Researcher: The target is a response regulator receiver protein from Natrialbaceae, possibly a single domain of it.

Target sequence: MSTFTHQCSAVEPVDILFVEDNPHDVTLLRDAFESVVSDRETRLHAVVSGSDAMSFLCRSVESDSDSPPNFVLLDLNLPSYGGTEILEAITAVPQLRRLPIVVLSGSDDRSDIARCYEGYANAYLTKPSDLDEFISLVETIDRFWFTQATLPSASI

Starting nanobody, numbered sequentially along its chain: QVQLQESGGGLVQAGGSLRLSCATSTHSLSSYTMAWFRQAPGKEREFVAVLDGSDGSTDYANSVKNRFTISRDNAKNTVYLQMNSLKPEDTAVYYCAASRLFGFFRDVRDFANWGQGTQVTVSS

Predicted starting complex, target first:
Amino acid sequence: MSTFTHQCSAVEPVDILFVEDNPHDVTLLRDAFESVVSDRETRLHAVVSGSDAMSFLCRSVESDSDSPPNFVLLDLNLPSYGGTEILEAITAVPQLRRLPIVVLSGSDDRSDIARCYEGYANAYLTKPSDLDEFISLVETIDRFWFTQATLPSASI
Amino acid sequence: QVQLQESGGGLVQAGGSLRLSCATSTHSLSSYTMAWFRQAPGKEREFVAVLDGSDGSTDYANSVKNRFTISRDNAKNTVYLQMNSLKPEDTAVYYCAASRLFGFFRDVRDFANWGQGTQVTVSS
Repeated sequence: MSTFTHQCSAVEPVDILFVEDNPHDVTLLRDAFESVVSDRETRLHAVVSGSDAMSFLCRSVESDSDSPPNFVLLDLNLPSYGGTEILEAITAVPQLRRLPIVVLSGSDDRSDIARCYEGYANAYLTKPSDLDEFISLVETIDRFWFTQATLPSASI
Repeated sequence: QVQLQESGGGLVQAGGSLRLSCATSTHSLSSYTMAWFRQAPGKEREFVAVLDGSDGSTDYANSVKNRFTISRDNAKNTVYLQMNSLKPEDTAVYYCAASRLFGFFRDVRDFANWGQGTQVTVSS
């Protein structure tokens, strides 16, 4: 008796940390990820502040049951701290330096853009304002970051 | 994960000194950021001191700066808190904490591994 095994391309899930204090934007991003067909499973983790983001990163690398993020979306417009402070804090941790960090911002100020790249942001993108724009963003991220690029391991 | 056990607490007169120890189960203490926190009755657990395992650098809460010293003995896999010029305000349960990430973390939520605590009481 013979069996045929179907060899599928097994691709690890992407654990995304979204740093965003506006719950409407979190909902839009979550809806956009649910709308886009991807070869990879995505799991979206939203936190509302830079201190929450750092605490999440610290705890996830020590958890047996939670997967650490391997992709970060960072909204610069956080009410308590500038996004550049959190960007710098994450990249100052040697074990987190490999994390891709994509910044979302409504600002086209050249000094803000330069500061983010100097702080080791991997991209600076225009923040979407409605569901269609969020879907377009997610399609772009999926096509480049999740399909064409090879993400680093979440393990430290 | 790493297991932590504090010792060396006790009753001490104001102006006195005490050294706390945190025995760790790790074979590589330098792979961890180690910290001390304390919790006074009716208060939240608060940061005291941190030691970055990668380079041995340290940082302190303002209330204990120049009185307390965090240190380690990598051969014994033990972290210490030397507490000098003790005040009644230093009365608390002292906790050792560990993180696998390197940095001067000061938030309770930045640490997943904790000891059971040791009581320090400073009498006036």

Modeller: Every structure and binding effect discussed here is a computed prediction, not a measurement.

Researcher: Is the target predicted to be bound less tightly after S99G/R109M?

Modeller: Yes, far less tightly, and the mutant cannot be placed reliably. In the starting design, our reference, the binder's R109 in CDR3 forms a salt bridge with target D52, while its S99 only grazes target E62. Methionine removes the charge and glycine may loosen the loop, but either could be responsible.

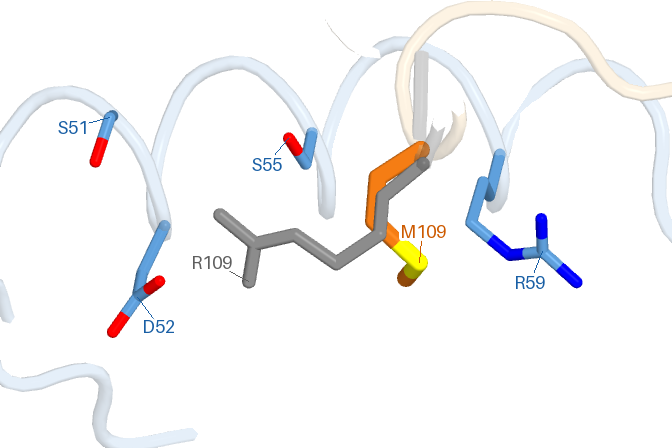
R109M overlaid on the earlier pose near target S51, D52, S55 and R59, with the old side chain gray, the new one orange and target residues blue. Throughout, dashed lines are the polar contacts of just the one model drawn; some don't hold up in repeat predictions, and the text doesn't count them.

Researcher: Would F105G/D110L be worth keeping for predicted binding?

Modeller: No, predicted binding declines sharply, leaving no trustworthy pose. In the reference's CDR3, F105 rests against target M54, C58 and V93, and D110 hydrogen-bonds to target S55 and touches C58. Glycine removes the ring from that hydrophobic patch and leucine cannot supply the side-chain hydrogen bond, though their effects are not separable.

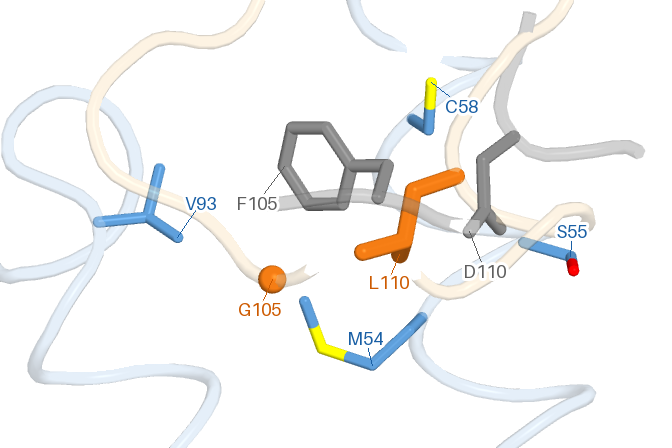
F105G and D110L with target M54, S55, C58 and V93.

Researcher: What does S99D/L101I do to modelled binding?

Modeller: It weakens it greatly, and the docking becomes uncertain. The binder's L101, also in CDR3, nestles among target C58, V61, V93, Q95 and L96. Isoleucine branches closer to the backbone and may fit that pocket poorly, or the new aspartate may repel target E62.

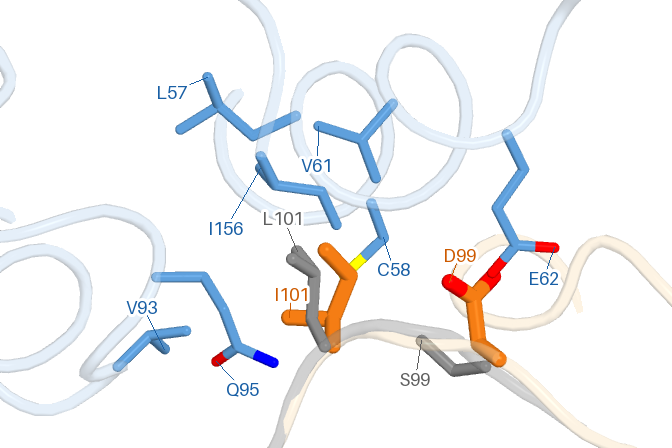
S99D and L101I overlaid on the earlier pose near target C58, V61, E62, V93 and Q95.

Researcher: Categorise D110F by its predicted effect: affinity-enhancing, affinity-reducing or affinity-neutral.

Modeller: Affinity-enhancing, by prediction, so it becomes the reference. Phenylalanine gives up the hydrogen bond to target S55 but keeps contact with C58 and reaches M54. These sulfur-containing side chains plausibly suit an aromatic ring better than a carboxylate. The binder's R109 backbone now bonds to target S55, while hydrogen bonds from its framework Q1 to target E62 and its F111 to target R59 disappear.

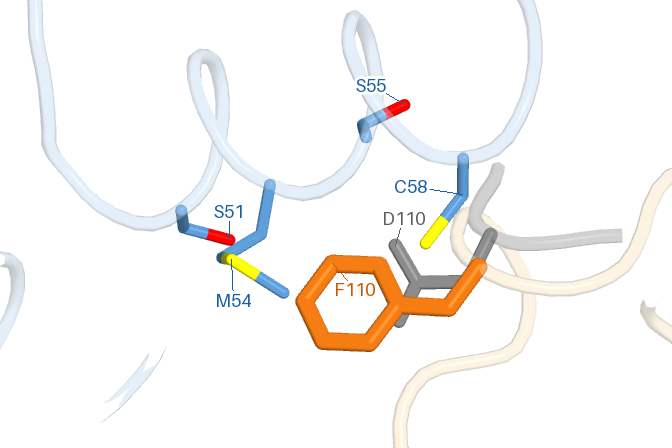
D110F with target S51, M54, S55 and C58.

Researcher: Does F110Y/A112V make this a better or a worse binder in the predictions?

Modeller: A better predicted binder, and both mutations carry forward. Tyrosine keeps the ring against target M54 and C58 and adds contact with S55. At CDR3 position 112, alanine touched target E62, and the larger valine also reaches R59. The binder's Q1 regains its bond to the E62 backbone. Fuller coverage of this helix may explain the gain, but neither mutation can be credited alone.

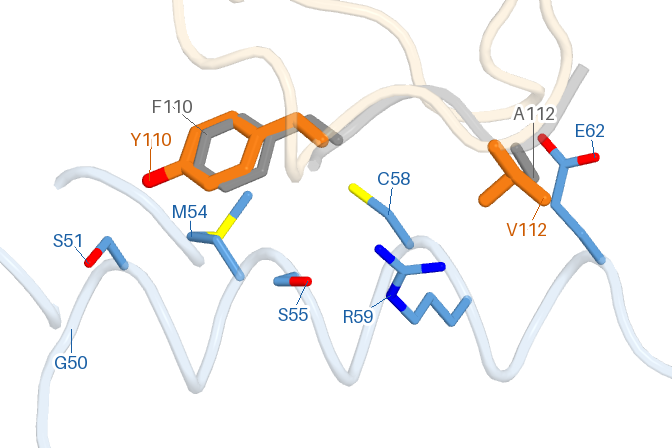
F110Y and A112V with target M54, S55, C58, R59 and E62.

Researcher: What is expected to happen to binding in the R109G mutant?

Modeller: It likely goes down a long way. In the reference, the binder's R109 hydrogen-bonds to target S51, pairs with D52 and bonds through its backbone to S55. Glycine retains only the backbone bond. The cost could come from the missing polar contacts, from extra loop flexibility, or from both.

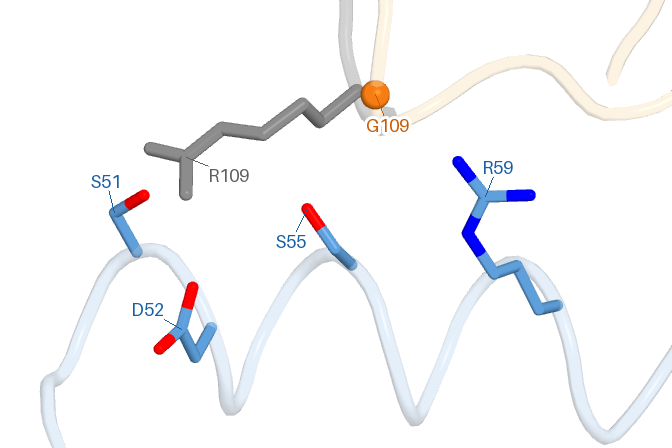
R109G with target S51, D52, S55 and R59.

Researcher: Do the predictions have the target bound less tightly after L101M/Y110T?

Modeller: Yes, they predict a much looser hold. Methionine stays in the leucine's pocket but loses target L96, and threonine keeps only target C58 of the tyrosine's contacts. The binder's S99 and F111 gain hydrogen bonds, while Q1, R100 and R109 lose some. Thinner packing at both mutated sites is a plausible cause.

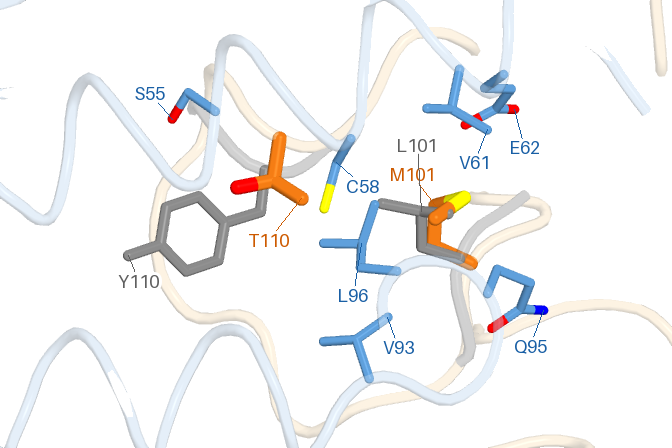
L101M and Y110T with target S55, C58, V61, V93, Q95 and L96.

Researcher: If F102E/Y110N were adopted, would modelled binding justify keeping it?

Modeller: No, modelled binding falls steeply and no dependable arrangement emerges. The binder's F102, in CDR3, lies against target P94 and Q95, with its backbone hydrogen-bonded to Q95. Aromatic rings stack well on proline, which glutamate cannot mimic. Asparagine removes the ring at binder position 110 too, so the blame cannot be assigned.

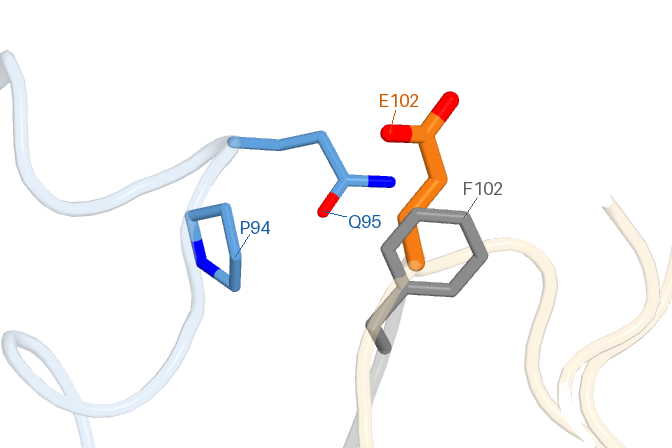
F102E with target P94 and Q95.

Researcher: What does F102L/V112A do to predicted binding?

Modeller: It weakens it severely, with the binder's position left unresolved. Leucine is hydrophobic but lacks the flat face that phenylalanine offers target P94, and alanine shortens the side chain that reached target R59. Alanine was compatible with a defined pose in earlier designs, which points tentatively toward F102L.

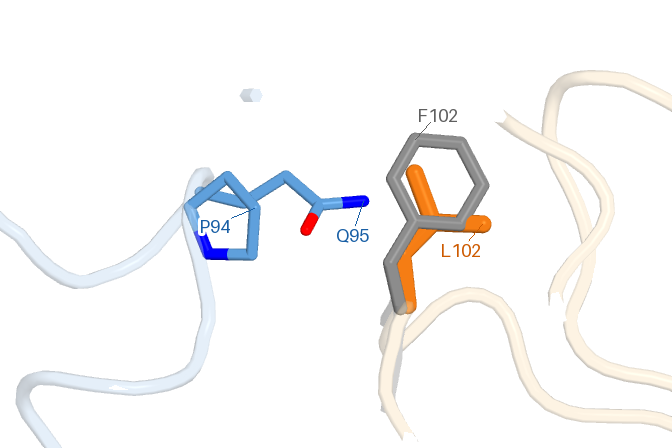
F102L overlaid on the earlier pose beside target P94 and Q95.

Researcher: How would you categorise the predicted effect of L101F on affinity?

Modeller: Strongly affinity-reducing, as computed, and the complex is no longer well defined. This isolates the binder's position 101. Phenylalanine is as nonpolar as leucine, so the likely problem is fitting a larger, rigid ring among target C58, V61, V93, Q95 and L96.

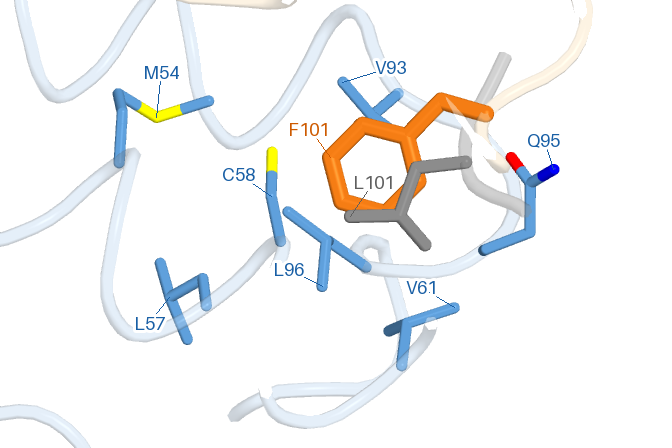
L101F with target C58, V61, V93, Q95 and L96.

Researcher: Is S99K/R109W predicted to give a better or a worse binder?

Modeller: A far worse one in the predictions, without a credible docking. Lysine might seem a natural partner for target E62, but it is much longer than the serine it replaces. Tryptophan puts a bulky ring where arginine met target S51 and D52. Crowding at either site is possible, though there are no reliable new contacts to judge by.

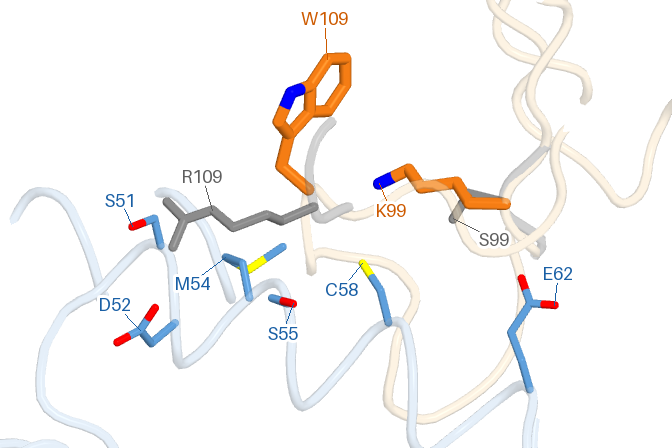
S99K and R109W overlaid on the earlier pose near target S51, D52, S55 and E62.

Researcher: What happens to computed binding in the F102I mutant?

Modeller: It likely drops substantially, and the binder finds no convincing position. With only the binder's F102 changed, hydrophobicity alone looks insufficient beside target P94 and Q95. The flat ring may be needed, or isoleucine's branching may disturb the backbone that bonds to Q95.

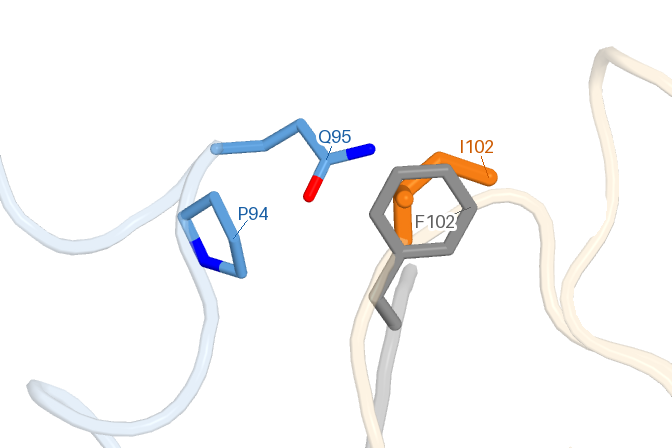
F102I with target P94 and Q95.

Researcher: Should we expect the target to be bound less tightly after L101V/F105I?

Modeller: Yes, less tightly by prediction, and in a different pose. The binder's V101 leaves the leucine's pocket and meets target V26 and R30, while I105 makes no consistent contact where phenylalanine covered target M54, C58 and V93. The smaller side chains may together be too little to anchor the loop at its original site.

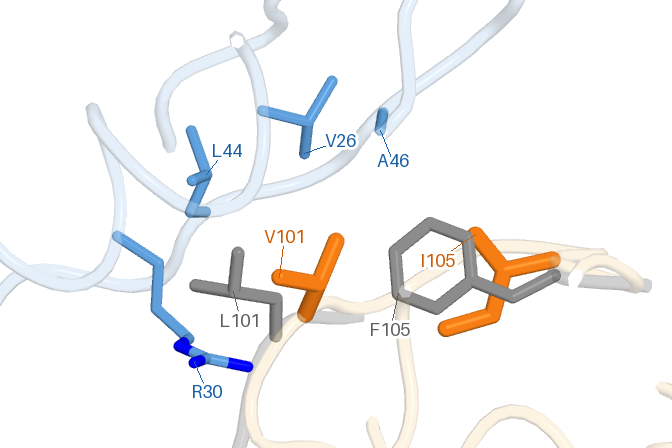
L101V and F105I, with the two binders superimposed, near target V26, R30, L44 and A46.

Researcher: Would L101W be worth keeping, judging by predicted binding?

Modeller: No, predicted binding declines heavily and the placement is unreliable. Tryptophan is larger still than phenylalanine, supporting the inference that the pocket around target V61, V93 and L96 suits leucine's shape and has little room for rings.

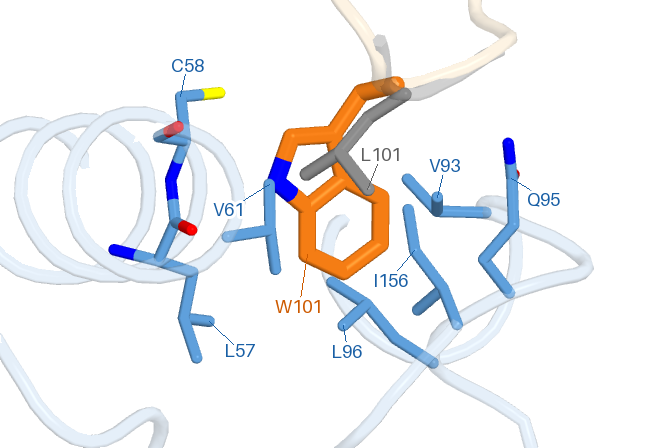
L101W overlaid on the earlier pose among target L57, C58, V61, V93, Q95 and L96.

Researcher: What does R109N do to modelled binding?

Modeller: Nothing notable; modelled binding holds steady, and the reference keeps arginine. Asparagine preserves the backbone bond to target S55 but loses the contacts with S51 and D52, while the binder's D107 picks up a hydrogen bond to S51. The salt bridge therefore appears dispensable. Glycine's cost here may instead reflect flexibility, or the absence of that compensating bond.

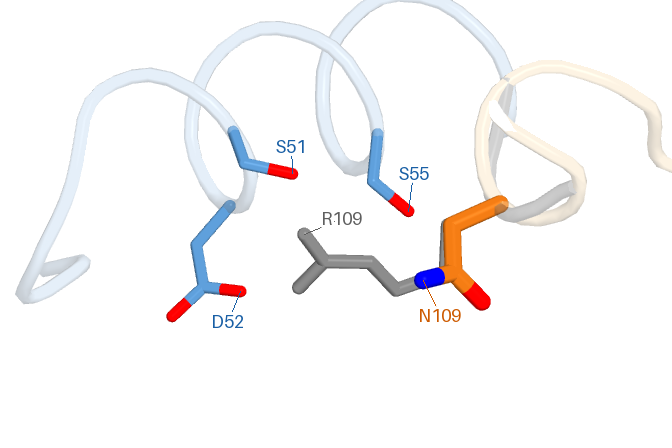
R109N with target S51, D52 and S55.

Researcher: Is F102K/R109N predicted to be affinity-enhancing, affinity-reducing or affinity-neutral?

Modeller: It is predicted to be strongly affinity-reducing, with no settled pose. Since R109N alone changes little, F102K is the probable cause. A flexible, charged lysine seems a poor substitute for the ring against target P94 and Q95.

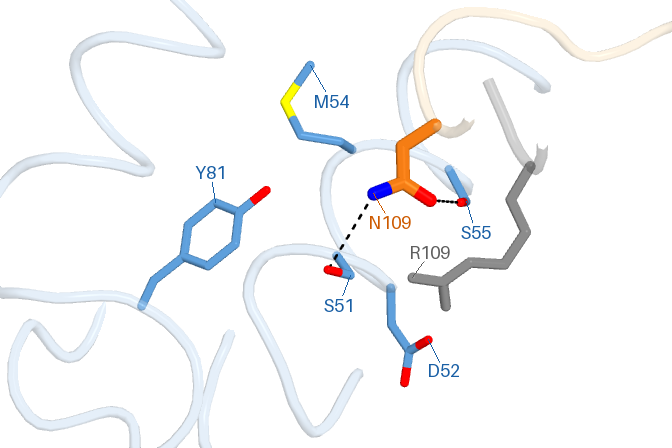
R109N with target S51, D52, M54, S55 and Y81.

Researcher: Could you assess whether S99T/N113T makes a better or a worse predicted binder?

Modeller: A better predicted binder, and it becomes the reference. The binder's T99 brushes target C58 as well as E62, while T113, in CDR3, trades asparagine's hydrogen bond to E62 for a glancing contact. The binder's L101 now also reaches target L57, and its V112 reaches C58, although Q1 and R100 lose hydrogen bonds to the target backbone. The threonines may seat the loop more snugly, but their own contacts do not explain the gain, and neither is isolated.

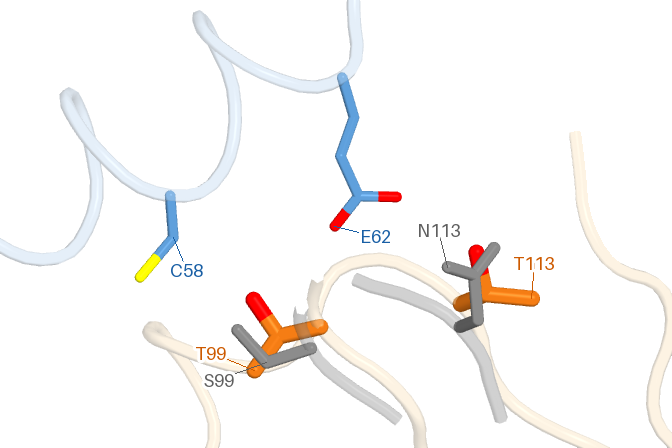
S99T and N113T with target C58 and E62.

Researcher: What is expected of binding in the Y110E/F111Y mutant?

Modeller: It likely goes down a great deal. The binder's Y110 covers target S51, M54, S55 and C58, whereas glutamate reaches only M54 and C58. Its F111 had no lasting contact, and tyrosine there merely skims target R59. Contact with target C58 is gained by the binder's F105 and lost by V112. Putting a charge on the partly nonpolar patch is the likelier cause, consistent with D110F, though F111Y may contribute.

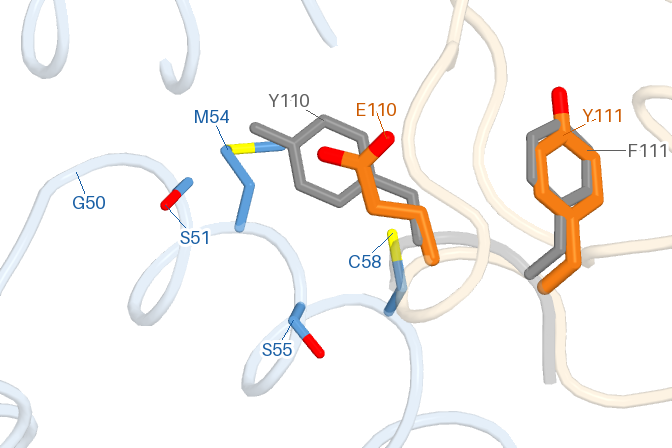
Y110E and F111Y with target S51, M54, S55 and C58.

Researcher: Which design is best overall?

Modeller: The one carrying S99T/D110Y/A112V/N113T relative to the start. It is predicted to bind far better than the starting nanobody, with a confidently modelled interface.

Its sequence is: QVQLQESGGGLVQAGGSLRLSCATSTHSLSSYTMAWFRQAPGKEREFVAVLDGSDGSTDYANSVKNRFTISRDNAKNTVYLQMNSLKPEDTAVYYCAATRLFGFFRDVRYFVTWGQGTQVTVSS

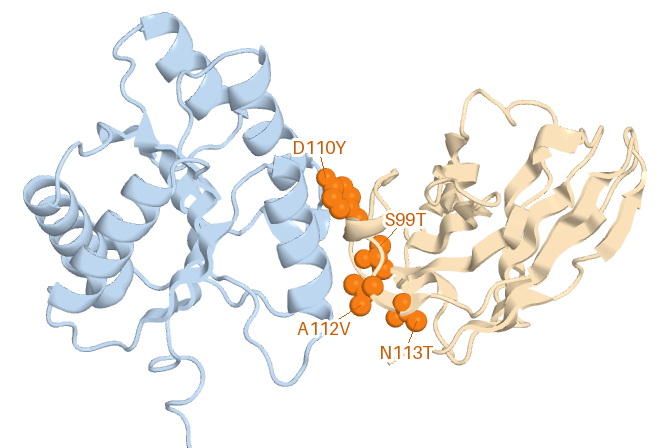
The final complex, with the target pale blue, the binder pale orange and side chains that differ from the start as orange spheres.

Researcher: What does this target want from a binder?

Modeller: The predictions favor a CDR3 that lays well-fitted hydrophobic side chains across the target's helical surface from S51 to E62 and the neighbouring V93 to L96. They favor leucine at binder position 101, in the pocket of target L57, C58, V61, V93, Q95 and L96, and phenylalanine at 102, against target P94 and Q95. Position 110 does best with an aromatic ring over target M54 and C58. Phenylalanine at 105, on target M54 and V93, looks worth retaining, though it was never changed alone.

Around that core, the binder's R100 holds target E62 and Q95 through backbone hydrogen bonds, and position 109 accepts arginine or asparagine. Valine at 112 and threonines at 99 and 113 are favored, on evidence from paired mutations only. The predictions argue against larger rings at 101, loss of the ring at 102 and glycine at 109, and, less directly, against small polar or acidic side chains at 110.